The starting design is an antibody Fv that sits against a largely helical face of a putative catabolite repression HPr-like protein from Kyrpidia spormannii. Every structure and outcome described here comes from computational prediction, and none from measurement.

Starting design: VH: EVQLVQSGAEVKKPGASVKVSCKASGYTSTYDFIYWVRQAPGQGLEWIGEIGLGTGKANFNEKFKSRATLTVDTSTSTAYLELSSLRSEDTAVYYCARYYYGYYWGQGTLVTVSS VL: DIQMTQSPSSLSASVGDRVTITCKASQNIIQIVAWFQQKPGKAPKGLIYSNSKLQSGVPSRFSGSGSGTDFTLTISSLQPEDFATYYCQQDLYLPSTFGQGTKVEIK

Target: MMTVQYLYSETVTVQRALTPEQTLEIVRMATRYDSEIQFRKYFFQGEAPLGGLTREANGKSVLGMLSLNLAKGDRVEIMTYGTDGDVALRTMVDFLQET

Predicted complex (target, then binder):
């Protein structure tokens, strides 16, 4: 019988421009979870995806998360690993999709 | 508007346990946490721990981890702090607090531990 | 644990004075600092969150500034109702920690 994997991921489109303050709030929320949390932002040039071009940040790193400069329409993959990774993922997704 | 209402004052003997409730009203979400903070007479503020109202995820100050239990009842939006093996130095006002565009505090619950 | 050190421990000032209270974190907490007012026998009241954001209902004479490790609460014109103890808090890293408090007395 195979063991259940604790890696969770979801790709979302950011629904609203995030201010630097809101980006810091993501980091504050991330520090409440034991899981590793990674954000991966995908890039496009014109209509074509920039194959493999990404920028990644540790969700618990303020400088890393600010460097992503998340804005409305950005495509972001959130990846969590750990025993509370499912609730950590849901928290991040819900925050990014809050209207 | 965010409001937190706590249970009433308690008097306990050393070695007993106490359970303080904190009912939250207003909007809640999966990422809301209730914080627990205490203040001994004439002293500053000390963070005990926190619990997610929608998730039940709890985090503790290591100082209290062996004696503190945090629970939530999501149907009533009520968080609970239970502190066991009480000592006289646990005499304090126990506050709950919630973050929602700033910090909002309950009215406090005095717990007196005396022989 | 991150130590938050406030100064001064107490101060006396007149109505109308500009009052500043400082808070120093033992490591970089960026801008995730809150400030609270507490009067004797009362629960703390939130004033400032995220370093510089004024909580709803708080008079505009209160402001917060700083970054990194050094933070300041300013009361631009002290009022009689501002007699209280003030605390800073960091909430970036667990356990969340508070400064030891600054008692403001009005002459």
């Amino acid at each position: 019988m195979m063991t259940v994997q604790y890696l969770y991921s979801e790709t979302v489109t950011v629904q609203r421009a995030l201010t630097p303050e809101q980006t810091l709030e993501i980091v504050r929320m991330a520090t409440r979870y034991d899981s590793e949390i990674q954000f991966r932002k995908y890039f496009f040039q014109g209509e074509a995806p920039l194959g493999g071009l990404t920028r990644e940040a540790n969700g618990k790193s303020v400088l890393g998360m600010l460097s992503l400069n998340l804005a409305k329409g950005d495509r972001v993959e959130i990846m969590t690993y750990g025993t509370d990774g499912d609730v950590a993922l849901r928290t991040m997704v819900d925050f990014l999709q809050e209207t | 508007e965010v409001q937190l209402v706590q249970s009433g004052a308690e008097v306990k003997k050393p070695g007993a346990s106490v359970k303080v409730s904190c009912k939250a009203s207003g909007y809640t979400s999966t990422y809301d946490f209730i914080y627990w903070v205490r203040q001994a007479p004439g002293q500053g503020l000390e963070w005990i721990g926190e619990i997610g109202l929608g998730t039940g995820k709890a985090n503790f100050n290591e100082k209290f981890k062996s004696r503190a239990t945090l629970t939530v009842d999501t149907s009533t939006s009520t968080a609970y702090l239970e502190l066991s093996s009480l000592r006289s130095e646990d005499t304090a006002v126990y506050y709950c607090a919630r973050y929602y565009y700033g910090y909002y505090w309950g009215q406090g619950t005095l717990v007196t531990v005396s022989s | 644990d991150i130590q938050m050190t406030q100064s001064p421990s107490s101060l006396s000032a007149s109505v109308g004075d500009r009052v500043t209270i400082t808070c120093k974190a033992s490591q970089n907490i960026i801008q995730i600092v809150a400030w609270f007012q507490q009067k004797p026998g009362k629960a703390p009241k939130g004033l400032i969150y995220s370093n510089s954001k004024l909580q709803s209902g708080v008079p505009s004479r209160f402001s917060g500034s700083g970054s990194g490790t050094d933070f300041t609460l300013t009361i631009s014109s002290l009022q009689p109702e501002d007699f209280a103890t003030y605390y800073c808090q960091q909430d970036l890293y667990l356990p969340s920690t508070f400064g030891q408090g600054t008692k403001v007395e009005i002459k």

Numbering runs sequentially along each chain. Binder residues carry VH or VL, and residues without a prefix belong to the target.

At the center of the site, Arg32 forms salt bridges with VH Glu50 and VL Asp91, and the latter also pairs with Arg28. On one side, VH Tyr31 rests against Met29, Thr91, Phe95 and Glu98. On the other, VL reaches Glu21 and Val62. Each variant is compared with the reference, the best design so far.

## Rings in both CDR2 loops

What happens with VH E50Y and VL S50H? Predicted affinity falls sharply. VH Glu50 pairs with Arg32 in the reference, while VL Ser50 only grazes Glu21. The variant cannot be placed reliably on the target. Losing the salt bridge is a plausible cause, though either new ring could also crowd the interface.

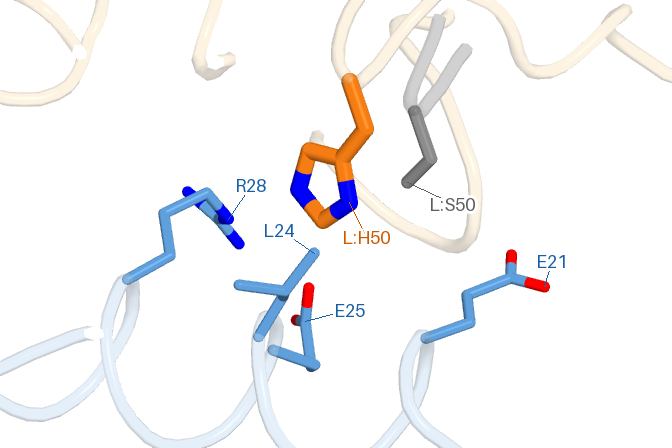
VL S50H, with the old side chain gray, the new one orange, and the target's Glu21, Leu24, Glu25 and Arg28 blue. Only one of the repeated predictions is pictured each time, with dashes for its possible hydrogen bonds; the text follows the consensus of the predictions, so the two can differ.

## Changes across three loops

How do VH T55S and N59F fare with VL S50G and L94D? The calculation strongly disfavors them and finds no dependable binding mode. In the reference, VH Thr55 touches Val87, VH Asn59 hydrogen-bonds to the backbone of Arg32, and VL Leu94 lies against that arginine. Disturbing its surroundings may be costly, but no single mutation can be blamed.

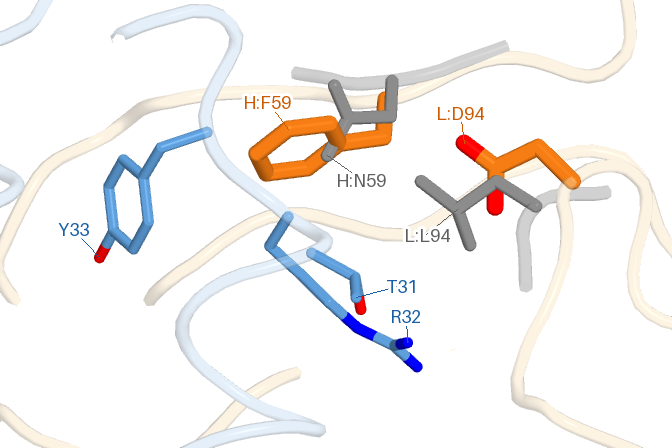
VH N59F and VL L94D, overlaid on the earlier pose, near Thr31, Arg32 and Tyr33.

## Polar side chains in CDR-H1

What about VH Y31K with F33Q? The pair is inferior by the score. VH Lys31 makes a salt bridge with Glu98 but lacks the tyrosine's contacts with Met29 and Thr91. VH Gln33 gives up the ring's packing against Arg32. The new charge pair and gains elsewhere apparently cannot replace the aromatic surface.

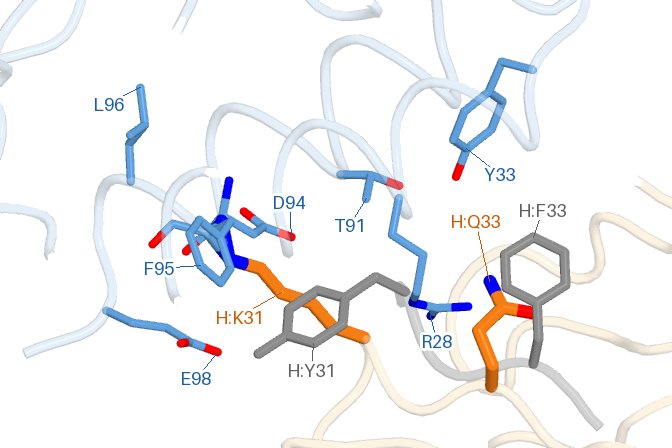
VH Y31K and F33Q, with target residues including Arg28, Thr91, Phe95 and Glu98.

## An acid in CDR-L1

What does VL I30E do? Predicted affinity rises, and this variant becomes the reference. The glutamate touches Val62 as the isoleucine did, while neighboring VL Gln31 gains contact with Leu24. The loop may settle better, although the contacts do not reveal a role for the charge.

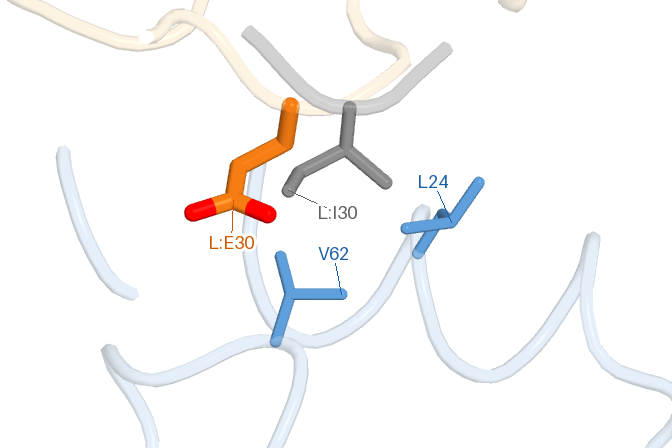
VL I30E beside Leu24 and Val62.

## A ring in place of glycine

How does VH G52F fare? It is disfavored by the calculation. VH Gly52 has no consistent contact, whereas the phenylalanine reaches Arg32 and Tyr33. However, VH Phe33 loses those same partners, and VH Tyr31 loses Thr91. In this setting, the new ring seems to displace existing packing.

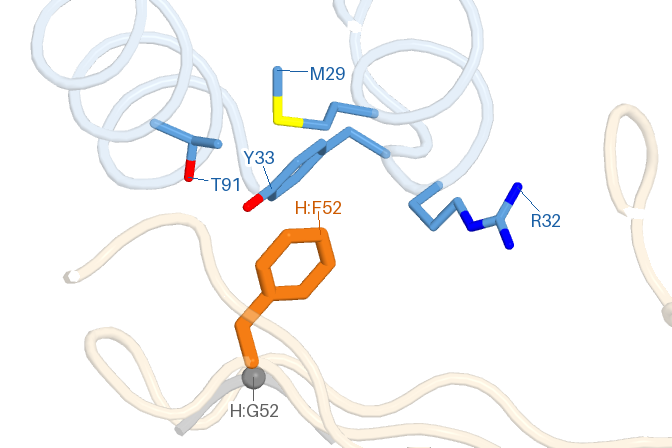
VH G52F with Met29, Arg32, Tyr33 and Thr91.

## Hydrophobic changes on both chains

What follows from VH Y31F together with VL Q31V, I32F and K53F? The combination is superior by the score, and all four mutations carry forward.

Where VL Ile32 touches Arg28, VL Phe32 spreads across Leu24, Val27, Arg28 and Val62. A broad ring suits this mostly nonpolar patch, though its contribution is not isolated. VL Val31 keeps Leu24, and VL Phe53 keeps Glu21. VH Phe31 stays against Met29, Asp94 and Phe95 but gives up Thr91 and, lacking a hydroxyl, the hydrogen bond to Glu98.

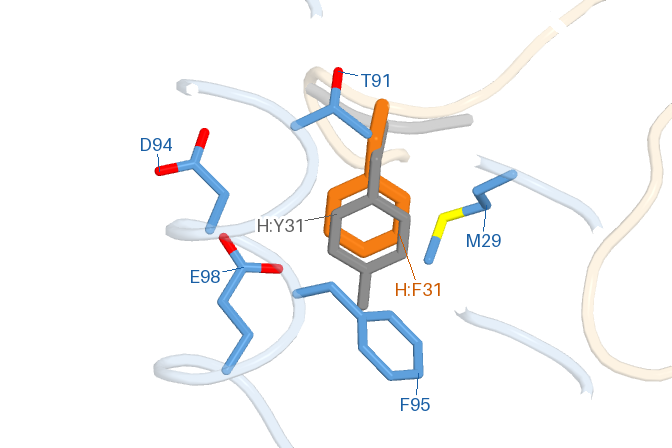
VH Y31F among Met29, Thr91, Asp94, Phe95 and Glu98.

## Leucine in CDR-H1

Does VH F31L make a difference? Predicted affinity is essentially unchanged, so the reference stays. Leucine keeps Asp94 and Phe95 and trades Met29 for Thr91. VH Thr30 loses its hydrogen bond to Asp94, and VH Phe33 loses Tyr33. A nonpolar side chain seems sufficient here even without a ring.

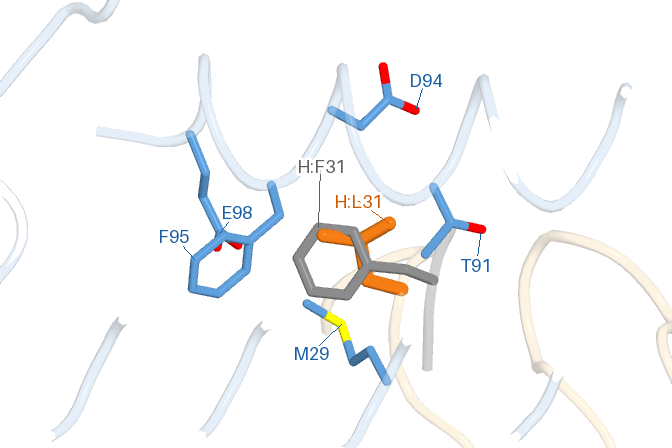
VH F31L with Met29, Thr91, Asp94 and Phe95.

## Another base in CDR-H2

What is the effect of VH K57R? Predicted affinity falls. The lysine forms salt bridges with Asp34 and Asp84. Arginine keeps Asp84 and adds a hydrogen bond to the Arg32 backbone, but loses Asp34. Its broad, flat tip may fit less well between the acids.

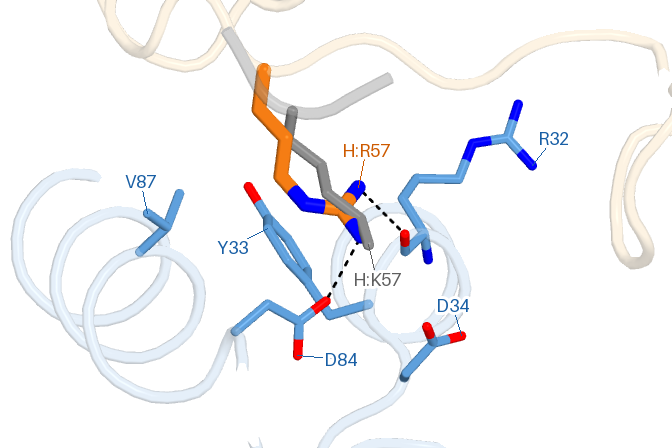
VH K57R near Arg32, Tyr33, Asp34 and Asp84.

## Exchanging aromatic residues

How do VH F31Y, F33I and Y101F work with VL Y49F? The variant is inferior by the score. VH Tyr31 reaches Glu98 again, but VH Ile33 only brushes the arginines, where the ring lay against Arg32 and Tyr33. VH Phe101 trades Glu25 for Gln22, VL Phe49 cannot hydrogen-bond to Glu21, and VH Lys57 loses Asp34. Any of these losses could contribute.

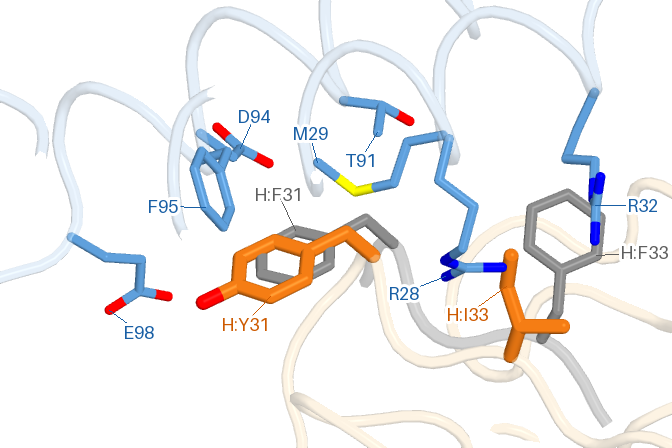
VH F31Y and F33I, with target residues including Arg28, Arg32, Phe95 and Glu98.

## Neighbors in CDR-H1

What if VH T30N accompanies F31L? The calculation has no clear preference, and neither is kept. VH Asn30 makes no lasting contact in place of the threonine's hydrogen bond to Asp94, and VH Leu31 again swaps Met29 for Thr91. As with the leucine alone, that bond appears dispensable.

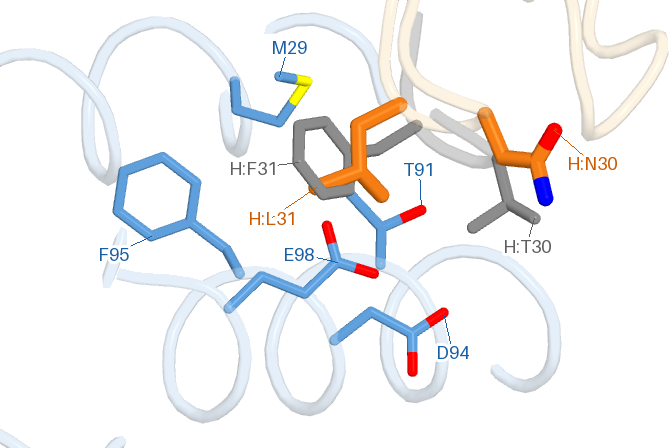
VH T30N and F31L near Met29, Thr91, Asp94 and Phe95.

## An amide in CDR-H3

What does VH Y99Q change? Predicted affinity holds steady, and the reference keeps its tyrosine. That residue lies against Glu25 and Arg28 and hydrogen-bonds to Glu25. Glutamine hydrogen-bonds to both, which may offset its lost packing against Glu25.

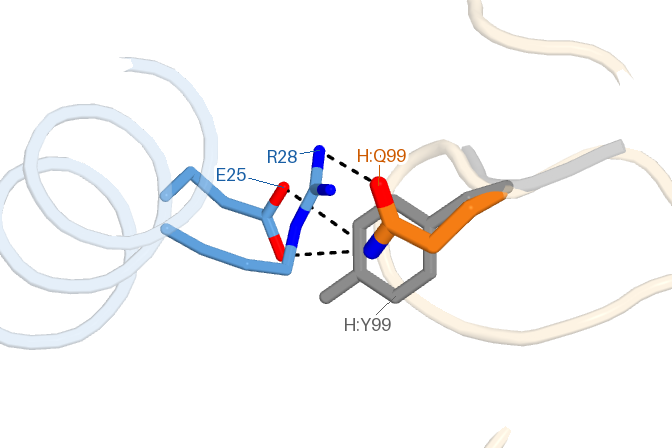
VH Y99Q beside Glu25 and Arg28.

## An acid in the framework

How does VL Y49D fare? The calculation disfavors it. Tyrosine both touches Glu21 and hydrogen-bonds to it, whereas aspartate puts a negative charge near that acid. Repulsion and the lost contact probably outweigh a new hydrogen bond from VH Tyr101 to Gln22.

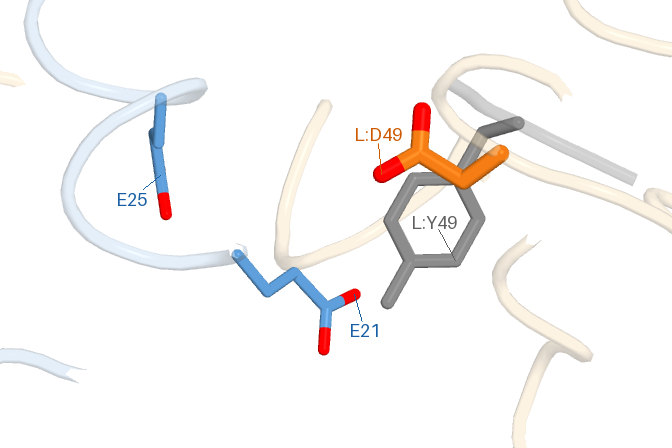
VL Y49D near Glu21 and Glu25.

## One smaller, one larger

What comes of VH Y99S with VL F32W? The variant is about level by the score and is not adopted. VH Ser99 hydrogen-bonds to Arg28 but leaves Glu25, which gains a backbone hydrogen bond with VH Tyr101. VL Trp32 covers the same residues as phenylalanine, while VL Glu30 loses Val62 and VL Val31 loses Leu24. The gains and losses may cancel.

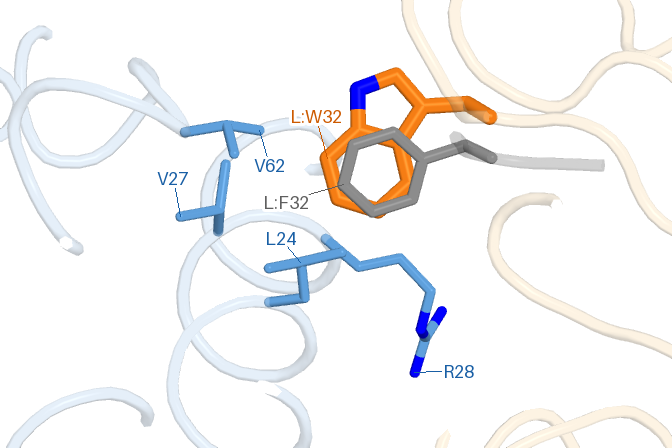
VL F32W against Leu24, Val27, Arg28 and Val62.

## Branched residues in the CDR2 loops

What about VH E50I with VL F53V? Predicted affinity falls steeply, and the variant's position on the target is uncertain. Isoleucine cannot make the glutamate's salt bridge to Arg32, and valine removes the ring beside Glu21. Both variants lacking VH Glu50 fare very poorly, which suggests the acid matters, although each carries another mutation.

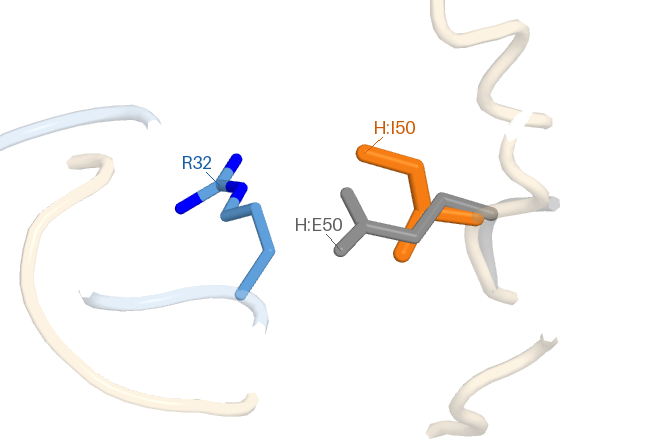
VH E50I beside Arg32, with the variant overlaid on the earlier pose.

## A charge and a ring in VH

What happens when VH T30K joins G52F? The pair is favored by the calculation and gives the new reference. VH Lys30 replaces a hydrogen bond to Asp94 with salt bridges to Asp94 and Glu98. VH Phe52 adds packing against Met29 and Thr91, a different spot from the one it took earlier.

VH Phe33 loses Tyr33 but this time keeps Arg32. VH Tyr99 and VL Ser50 gain hydrogen bonds to Arg28, while VH Lys57 lets go of Tyr33 and Asp34. The ring's value seems to depend on where it lands. The lysine cannot take sole credit, because the reference has also changed since VH G52F was tried alone.

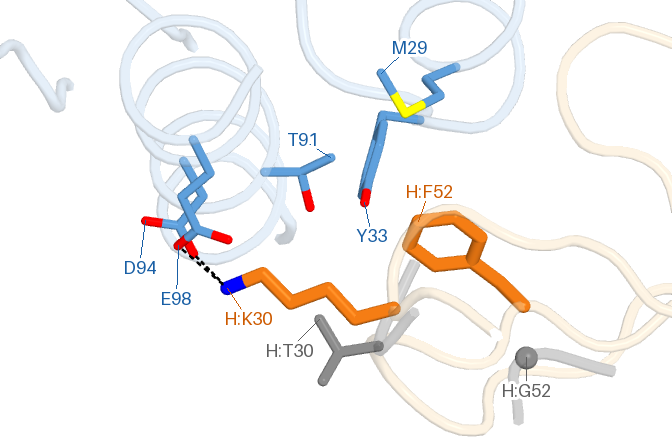
VH T30K and G52F near Met29, Thr91, Asp94 and Glu98, with the old binder overlaid on the new pose.

## Leucine in CDR-H3

Does VH Y101L shift the balance? Predicted affinity stays about the same, and the reference stands. Leucine retains Glu21 and Gln22 but not Glu25. Elsewhere, VH Lys30 loses its bridge to Glu98, while VH Tyr35 replaces VH Tyr99 in hydrogen-bonding to Arg28 and VH Tyr100 meets Phe95, perhaps in compensation.

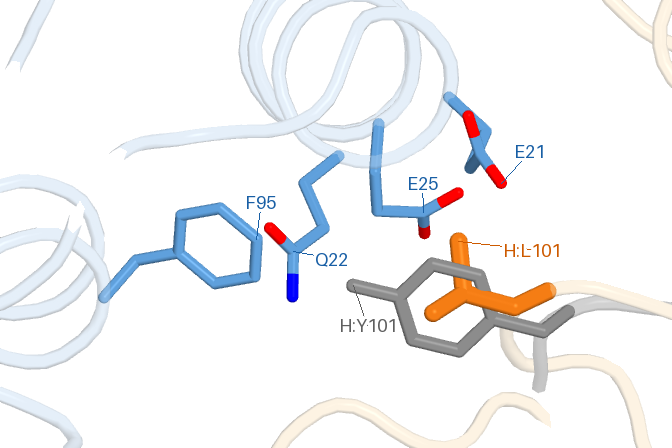
VH Y101L with Glu21, Gln22, Glu25 and Phe95.

## Leucine in CDR-H2

What does VH G54L bring? It is neither favored nor disfavored, and is not kept. Leucine reaches Thr91 where glycine had no stable partner, and VL gains contacts with Val62 and Thr31. Meanwhile, VH Lys30 and VH Phe31 lose some packing, so contact seems to be merely redistributed.

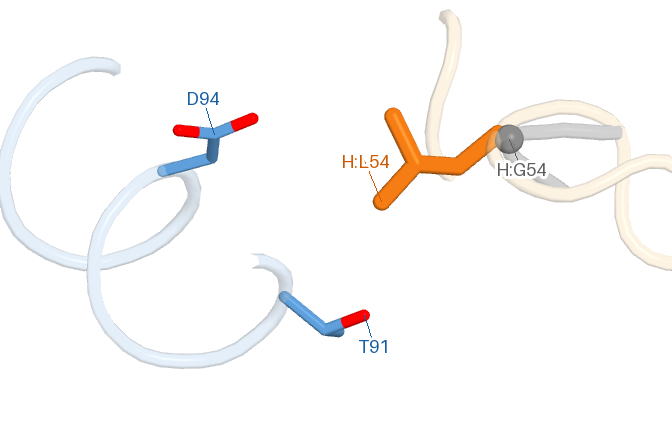
VH G54L near Thr91 and Asp94.

## What this target wants

The best design carries VH T30K, Y31F and G52F with VL I30E, Q31V, I32F and K53F. It is far superior to the start by the score, and its interface is predicted with confidence.

Final design: VH: EVQLVQSGAEVKKPGASVKVSCKASGYTSKFDFIYWVRQAPGQGLEWIGEIFLGTGKANFNEKFKSRATLTVDTSTSTAYLELSSLRSEDTAVYYCARYYYGYYWGQGTLVTVSS VL: DIQMTQSPSSLSASVGDRVTITCKASQNIEVFVAWFQQKPGKAPKGLIYSNSFLQSGVPSRFSGSGSGTDFTLTISSLQPEDFATYYCQQDLYLPSTFGQGTKVEIK

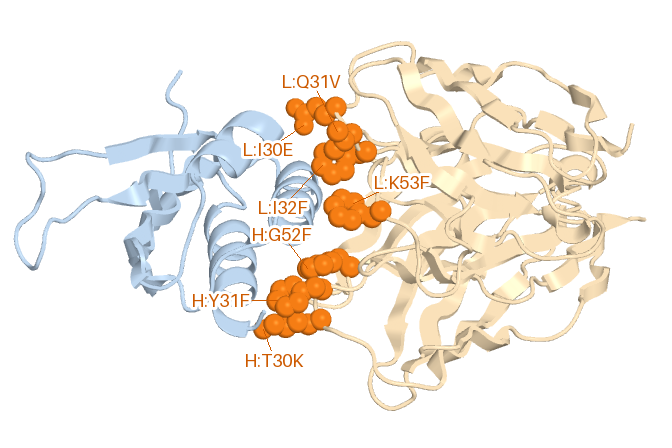
The whole final complex, with the target pale blue, the binder pale orange, and side chains that differ from the start as orange spheres.

The predictions favor an acidic center, with VH Glu50 facing Arg32 and VL Asp91, which was never varied, pairing with both Arg28 and Arg32. Nonpolar side chains flank it: VL Phe32 covers Leu24, Val27 and Val62, while VH Phe31 and VH Phe52 share the patch around Met29, Thr91 and Phe95. At the edges, the favored design offers lysine at VH 30 to Asp94 and Glu98, tyrosine at VL 49 to Glu21, and glutamate at VL 30 beside Val62. Several of these arrived in groups, so their individual worth is inferred.

VH 54, 99 and 101 tolerate some change, and VH 31 accepts leucine. The calculations argue against an acid at VL 49, arginine at VH 57, bulk that displaces existing packing, and combinations that take VH Glu50, VH Phe33 or VL Leu94 away from Arg32.